# Design review: a nanobody against a MIP18 family-like protein

The target is a MIP18 family-like domain-containing protein from Lactobacillaceae.

Target sequence: MATDEQKEKILTALENVIDPELGIDIVNLGLVYDVDLDEDGLATVNMTLTTMGCPLTDYLSDQINTALKVLPEVDDVDIELVWYPQWTPEMMSRYARISLGIG

Starting nanobody, numbered sequentially rather than by an antibody scheme: QVQLVETGGGLVQPGGSLRLSCTASGFSITLYEMHWVRQAPGKGLEWLSSIFALSEYTSYADSVKGRFTISRDNAKNTLYLQMNSLQPDDTAVYFCARATYSRGRPLFDYWGQGTQVTVSS

All structures and binding changes described here are computed predictions, not laboratory measurements.

## L31Y

From what the model says, L31Y likely diminishes binding. In the starting nanobody, Leu31 of CDR1 rests against Asp4 and Glu8 on a target helix. The tyrosine mutant cannot be placed reliably on the target, so its contacts are unknown, though the larger, rigid ring may fit this surface poorly. The starting design remains the parent sequence, the one on which edits are made.

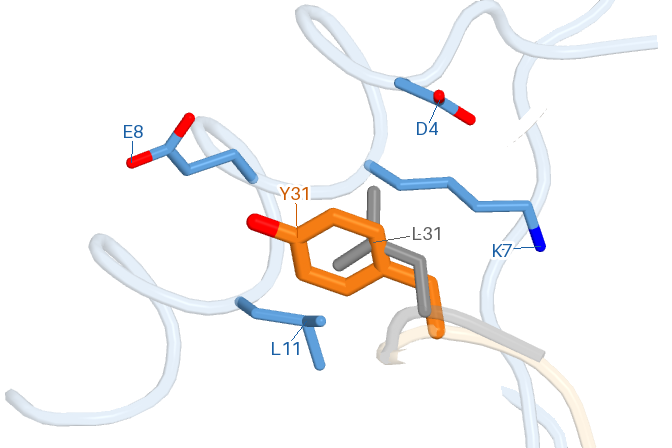
L31Y near target Asp4, Lys7, Glu8 and Leu11, with the old side chain in gray, the new one in orange and target residues in blue. Each close-up shows one of several predicted models, with close polar atoms joined by dashes; a bond that most other predictions lack is treated as absent in the text.

## Y101Q

The sequence containing Y101Q is predicted to bind the target far more loosely. Tyr101 in CDR3 lies against target Tyr33, Asp34, Asn46 and Val82, and also makes a backbone hydrogen bond to Asp34. With glutamine, no dependable binding mode emerges. Glutamine can still form backbone hydrogen bonds, which suggests that the important loss is the broad aromatic surface. Tyr101 stays.

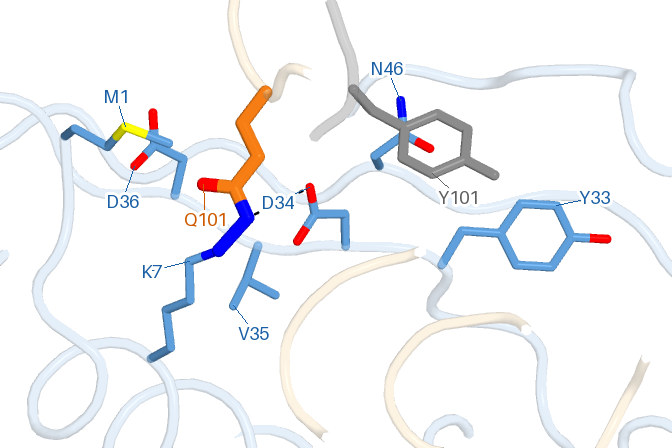
Y101Q with target Met1, Lys7, Tyr33, Asp34, Val35, Asp36 and Asn46.

## F52W

If F52W is applied to the binder, binding is expected to go down. Phe52 in CDR2 meets a largely hydrophobic patch formed by target Tyr33, Pro85 and Met91. The mutant's position on the target is uncertain. Since tryptophan is also aromatic and mostly nonpolar, its extra bulk is the likeliest problem. The edit is dropped.

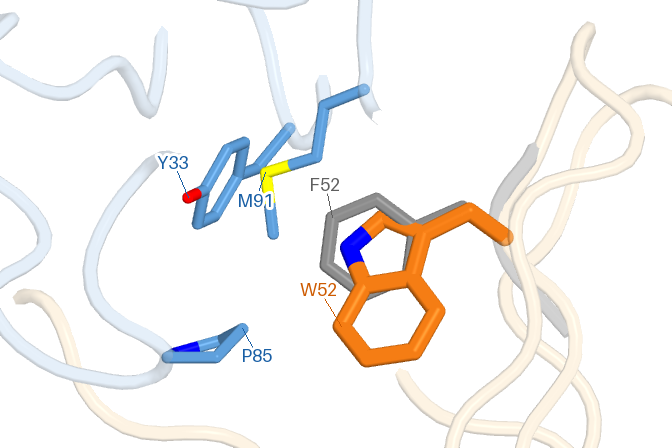
F52W beside target Tyr33, Pro85 and Met91.

## S28K

According to the model, S28K likely enhances binding. Ser28 in CDR1 makes a backbone hydrogen bond to target Asp4. Lysine keeps that bond and adds a salt bridge to target Glu8, while the binder's Tyr32 gains a hydrogen bond to Asp4.

These two acidic target residues lie about one helical turn apart. A long, positively charged side chain plausibly suits the site because it can reach one while the backbone stays engaged with the other. S28K becomes part of the parent sequence.

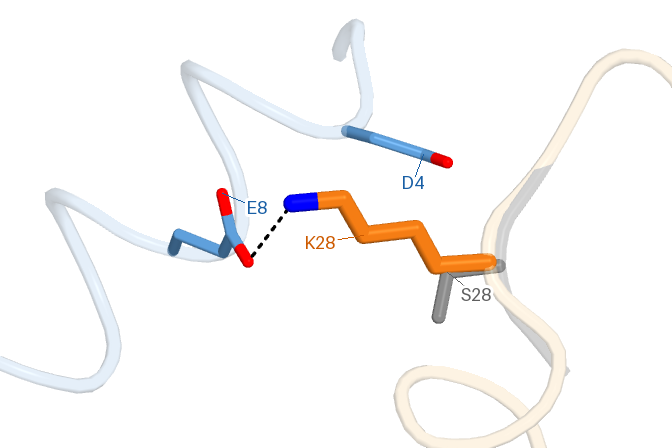
S28K alongside target Asp4 and Glu8.

## E56D

The E56D mutant is predicted to bind about as tightly as the parent sequence. Neither glutamate nor aspartate makes a lasting target contact from this CDR2 position. Shortening the side chain while keeping its charge probably changes little that the target encounters. Glu56 is retained.

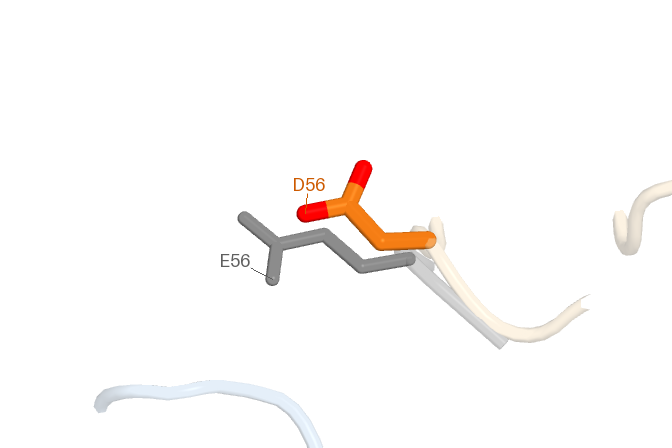
E56D, with no target residue near enough to be drawn.

## L31E

With L31E applied, computed binding drops sharply. The edit removes the leucine that sits against target Asp4 and Glu8, and the model finds no convincing placement for the mutant. A carboxylate beside these acidic residues would be expected to repel them, which may compound the loss of leucine's nonpolar fit. The parent sequence keeps Leu31.

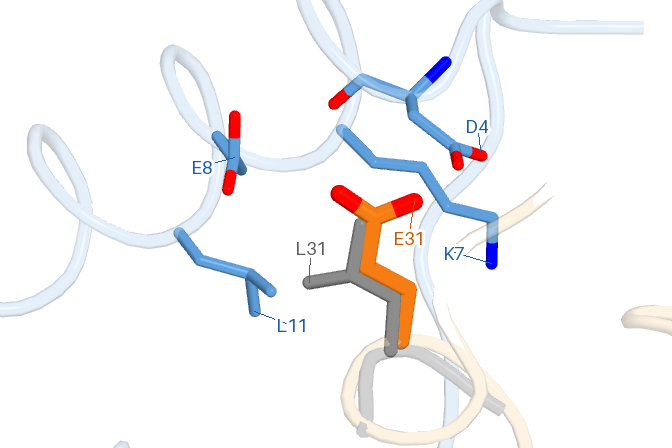
L31E laid onto the pose of the parent sequence, with target Asp4, Lys7, Glu8 and Leu11.

## G26M

The model indicates that G26M likely has little or no effect on binding. Gly26 in CDR1 has no consistent contact with the target, and methionine establishes none. The added hydrophobic side chain apparently finds no partner, and the edit is not carried forward.

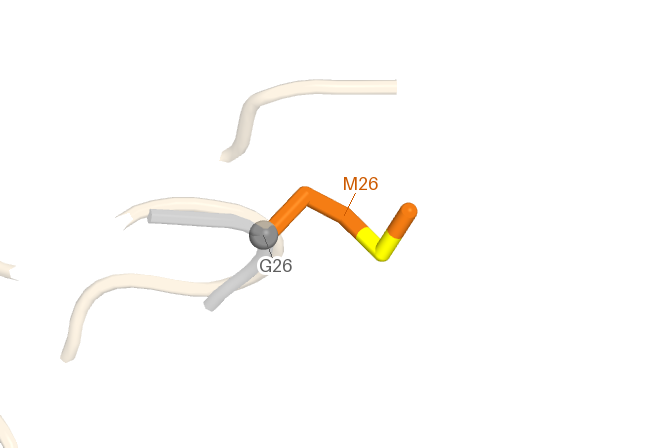
G26M, with no target residue close enough to show.

## D109F

The sequence containing D109F is modelled as binding much more loosely. Asp109 in CDR3 only grazes target Met1, yet the phenylalanine mutant has no well-defined arrangement on the target. So faint a contact does not explain the loss. One possibility is that the aspartate helps maintain the shape of CDR3, the loop that presents Tyr101. Asp109 stays.

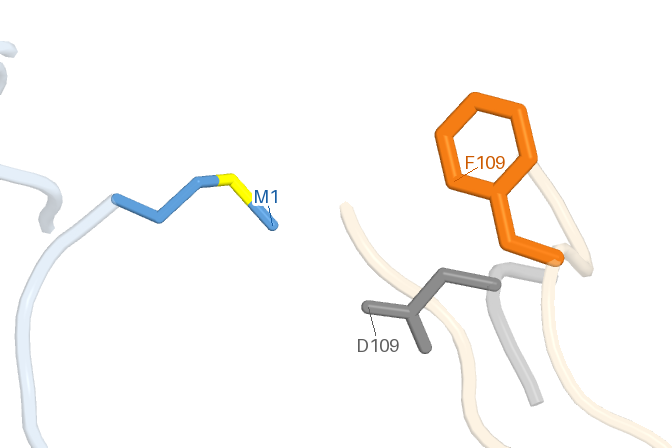
D109F near target Met1.

## R103D

If R103D is applied, predicted binding stays roughly flat. Arg103 in CDR3 makes a backbone hydrogen bond to target Glu80, whereas the mutant brings a negative aspartate close to that glutamate. The like charges carry no evident penalty, perhaps because this spot is exposed to solvent and contributes little. The parent sequence is unchanged.

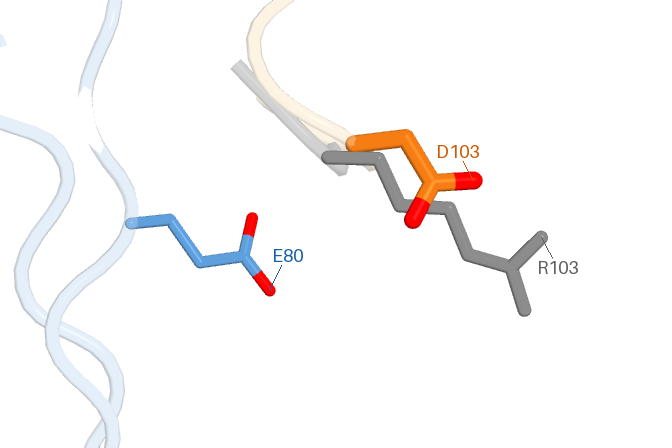
R103D next to target Glu80.

## Y57I

From what the model says, Y57I likely diminishes binding greatly. Tyr57 in CDR2 lies against target Glu90 and Met91, and isoleucine still touches both. The difference appears nearby, where the binder's Phe52 loses its contact with target Tyr33. A β-branched side chain in place of the flat ring may alter how CDR2 sits, so keeping the same local partners need not preserve the fit. The edit is discarded.

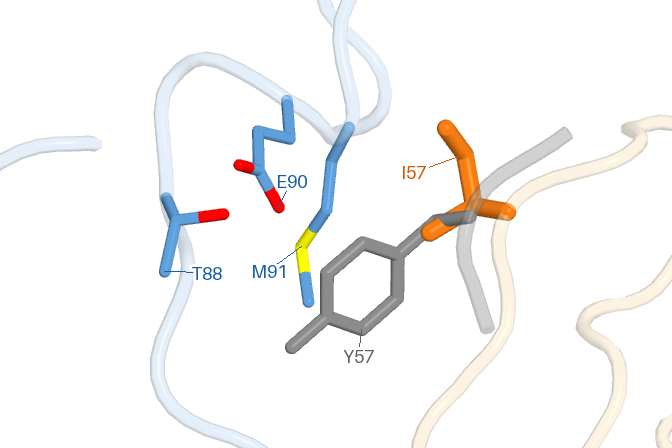
Y57I with target Thr88, Glu90 and Met91.

## R103E

The sequence containing R103E binds with essentially unchanged tightness in the prediction. The backbone hydrogen bond from binder Arg103 to target Glu80 gives way to a marginal contact with the same residue. As with aspartate, the charge reversal is tolerated, suggesting that neither the positive charge nor this bond matters much. Arg103 is kept.

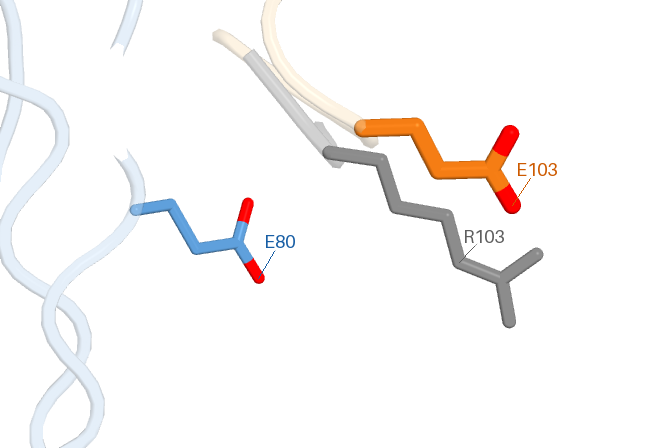
R103E beside target Glu80.

## Y101G

If Y101G is introduced, binding is expected to fall steeply. Glycine removes the whole side chain that spans target Tyr33, Asp34, Asn46 and Val82, and the mutant cannot be positioned with confidence. It may also make CDR3 more flexible. Together with the glutamine result, this points to the tyrosine ring as an anchor on the target's strands. Tyr101 remains.

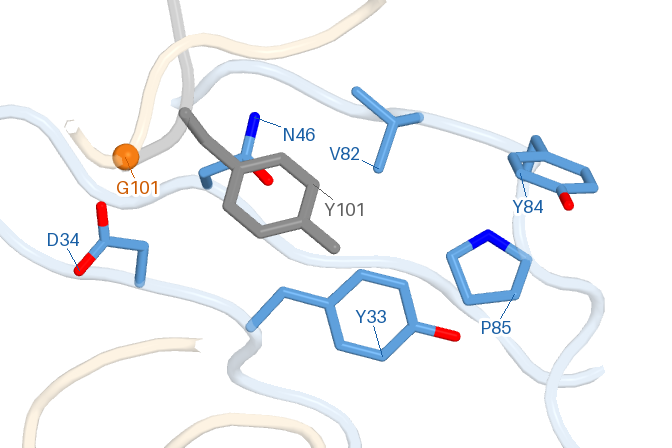
Y101G among target Tyr33, Asp34, Asn46, Val82, Tyr84 and Pro85.

## L31V

By the model's account, L31V likely weakens binding by a large margin. Valine is nonpolar like leucine, but it is shorter and branches closer to the backbone, so it may be unable to reproduce the packing against target Asp4 and Glu8. The mutant's modelled complex is too uncertain to confirm this.

With tyrosine, glutamate and valine all faring worse, the site seems to depend on leucine's particular length and shape. Leu31 stays in the parent sequence.

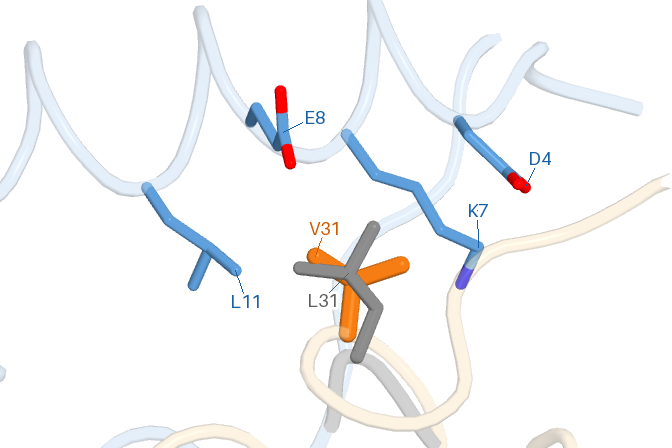
L31V near target Asp4, Lys7, Glu8 and Leu11.

## F52L

The sequence containing F52L is predicted to bind the target more tightly. Leucine meets the same target residues as phenylalanine, namely Tyr33, Pro85 and Met91, so no new partner accounts for the gain. The predicted order of leucine, then phenylalanine, then tryptophan suggests that a smaller hydrophobic side chain lets CDR2 settle more comfortably on this patch. F52L joins S28K in the parent sequence.

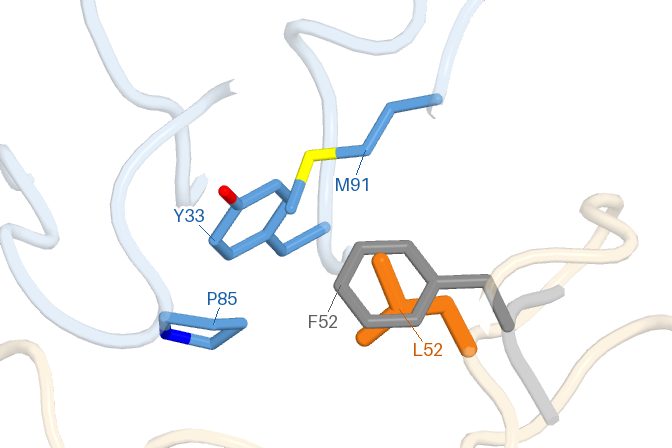
F52L with target Tyr33, Pro85 and Met91.

## R103K

With R103K applied, computed binding stays about level. In the current parent sequence, Arg103 only brushes target Glu80, and lysine does the same. Positive and negative side chains have now given similar results, consistent with a peripheral role for this position. The edit is not adopted.

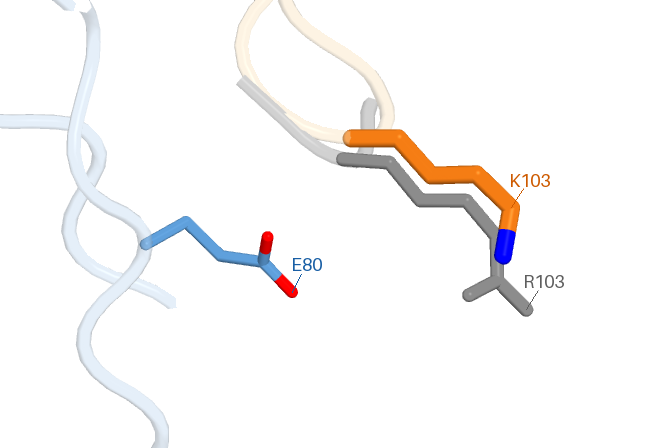
R103K near target Glu80.

## T30I

The model suggests that T30I likely enhances binding. Neither threonine nor isoleucine holds a stable contact with the target from this CDR1 position, so the contacts do not explain the gain. Isoleucine might influence the shape of the loop carrying Lys28, Leu31 and Tyr32, but that is conjecture. T30I is added to the parent sequence.

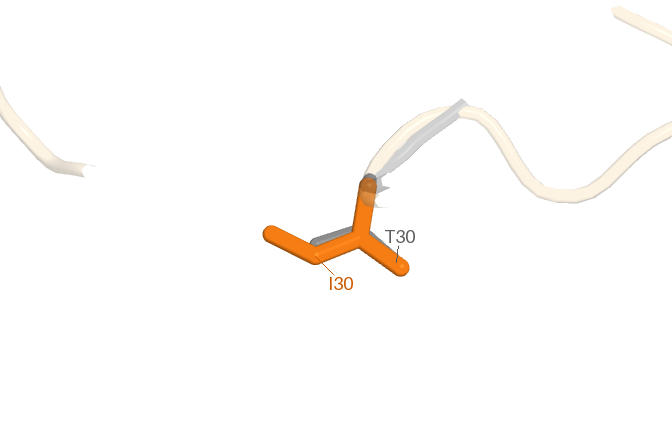
T30I, with no target residue within drawing range.

## Y57A

The Y57A mutant is predicted to bind more loosely. In this parent sequence, Tyr57 rests on target Pro85 and Met91. Alanine keeps only the Met91 contact, and the binder's Ser55 now touches that methionine too, apparently without making up for the ring.

The loss is milder than with isoleucine, although the two mutants come from different parent sequences. Both results suggest that tyrosine's reach and flat face help seat CDR2. Tyr57 is retained.

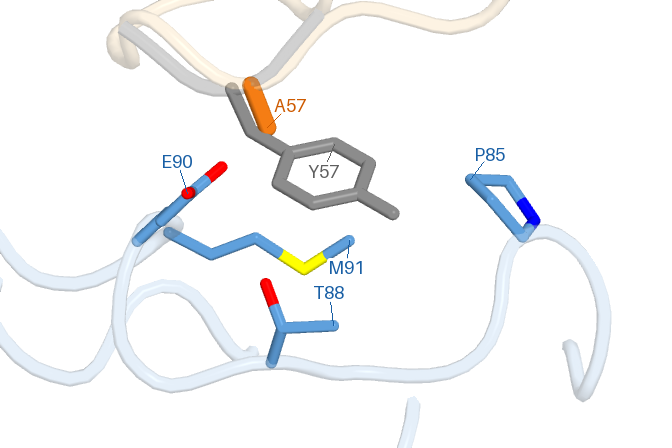
Y57A with target Pro85, Thr88, Glu90 and Met91.

## The final design: S28K, T30I and F52L

The best design carries S28K, T30I and F52L. It is predicted to bind far better than the starting nanobody, though confidence in its modelled interface is only moderate.

Final sequence: QVQLVETGGGLVQPGGSLRLSCTASGFKIILYEMHWVRQAPGKGLEWLSSILALSEYTSYADSVKGRFTISRDNAKNTLYLQMNSLQPDDTAVYFCARATYSRGRPLFDYWGQGTQVTVSS

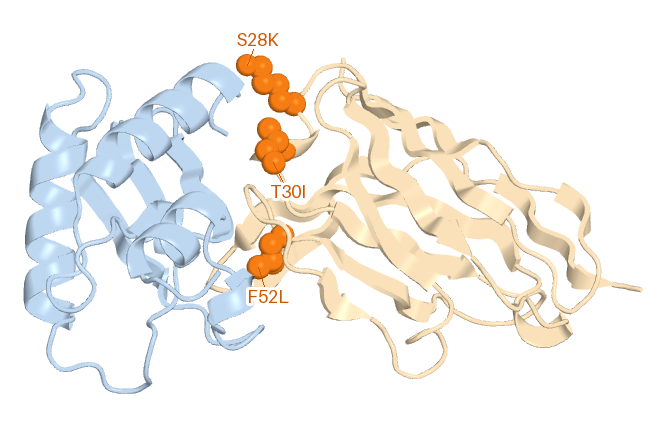
The whole final complex, with the target in pale blue, the binder in pale orange and the side chains that differ from the start as orange spheres.

## What the predictions favor

In CDR1, the predictions favor residues that complement the helix near the target's N-terminus. A long, positive side chain suits position 28, where lysine pairs with target Glu8 and keeps a backbone hydrogen bond to Asp4. Position 31 favors leucine, even though it lies against those same acidic residues. Binder Tyr32 hydrogen-bonds to target Asp4 and rests on Lys7, and Leu54 of CDR2 meets target Leu11, although neither position has been varied. Isoleucine is preferred to threonine at position 30, probably through an indirect effect.

In CDR2, the target's Pro85 and Met91 are best matched by a moderately sized hydrophobic residue, leucine, at position 52 and by tyrosine at 57. In CDR3, the predictions strongly favor keeping the aromatic Tyr101 against target Tyr33, Asp34, Asn46 and Val82. Binder positions 26, 56 and 103 tolerate the edits tried but gain nothing from them.

On this evidence, the binder edits to avoid are a bulkier, shorter or acidic residue at 31, tryptophan at 52, loss of the ring at 57 or 101, and phenylalanine in place of Asp109.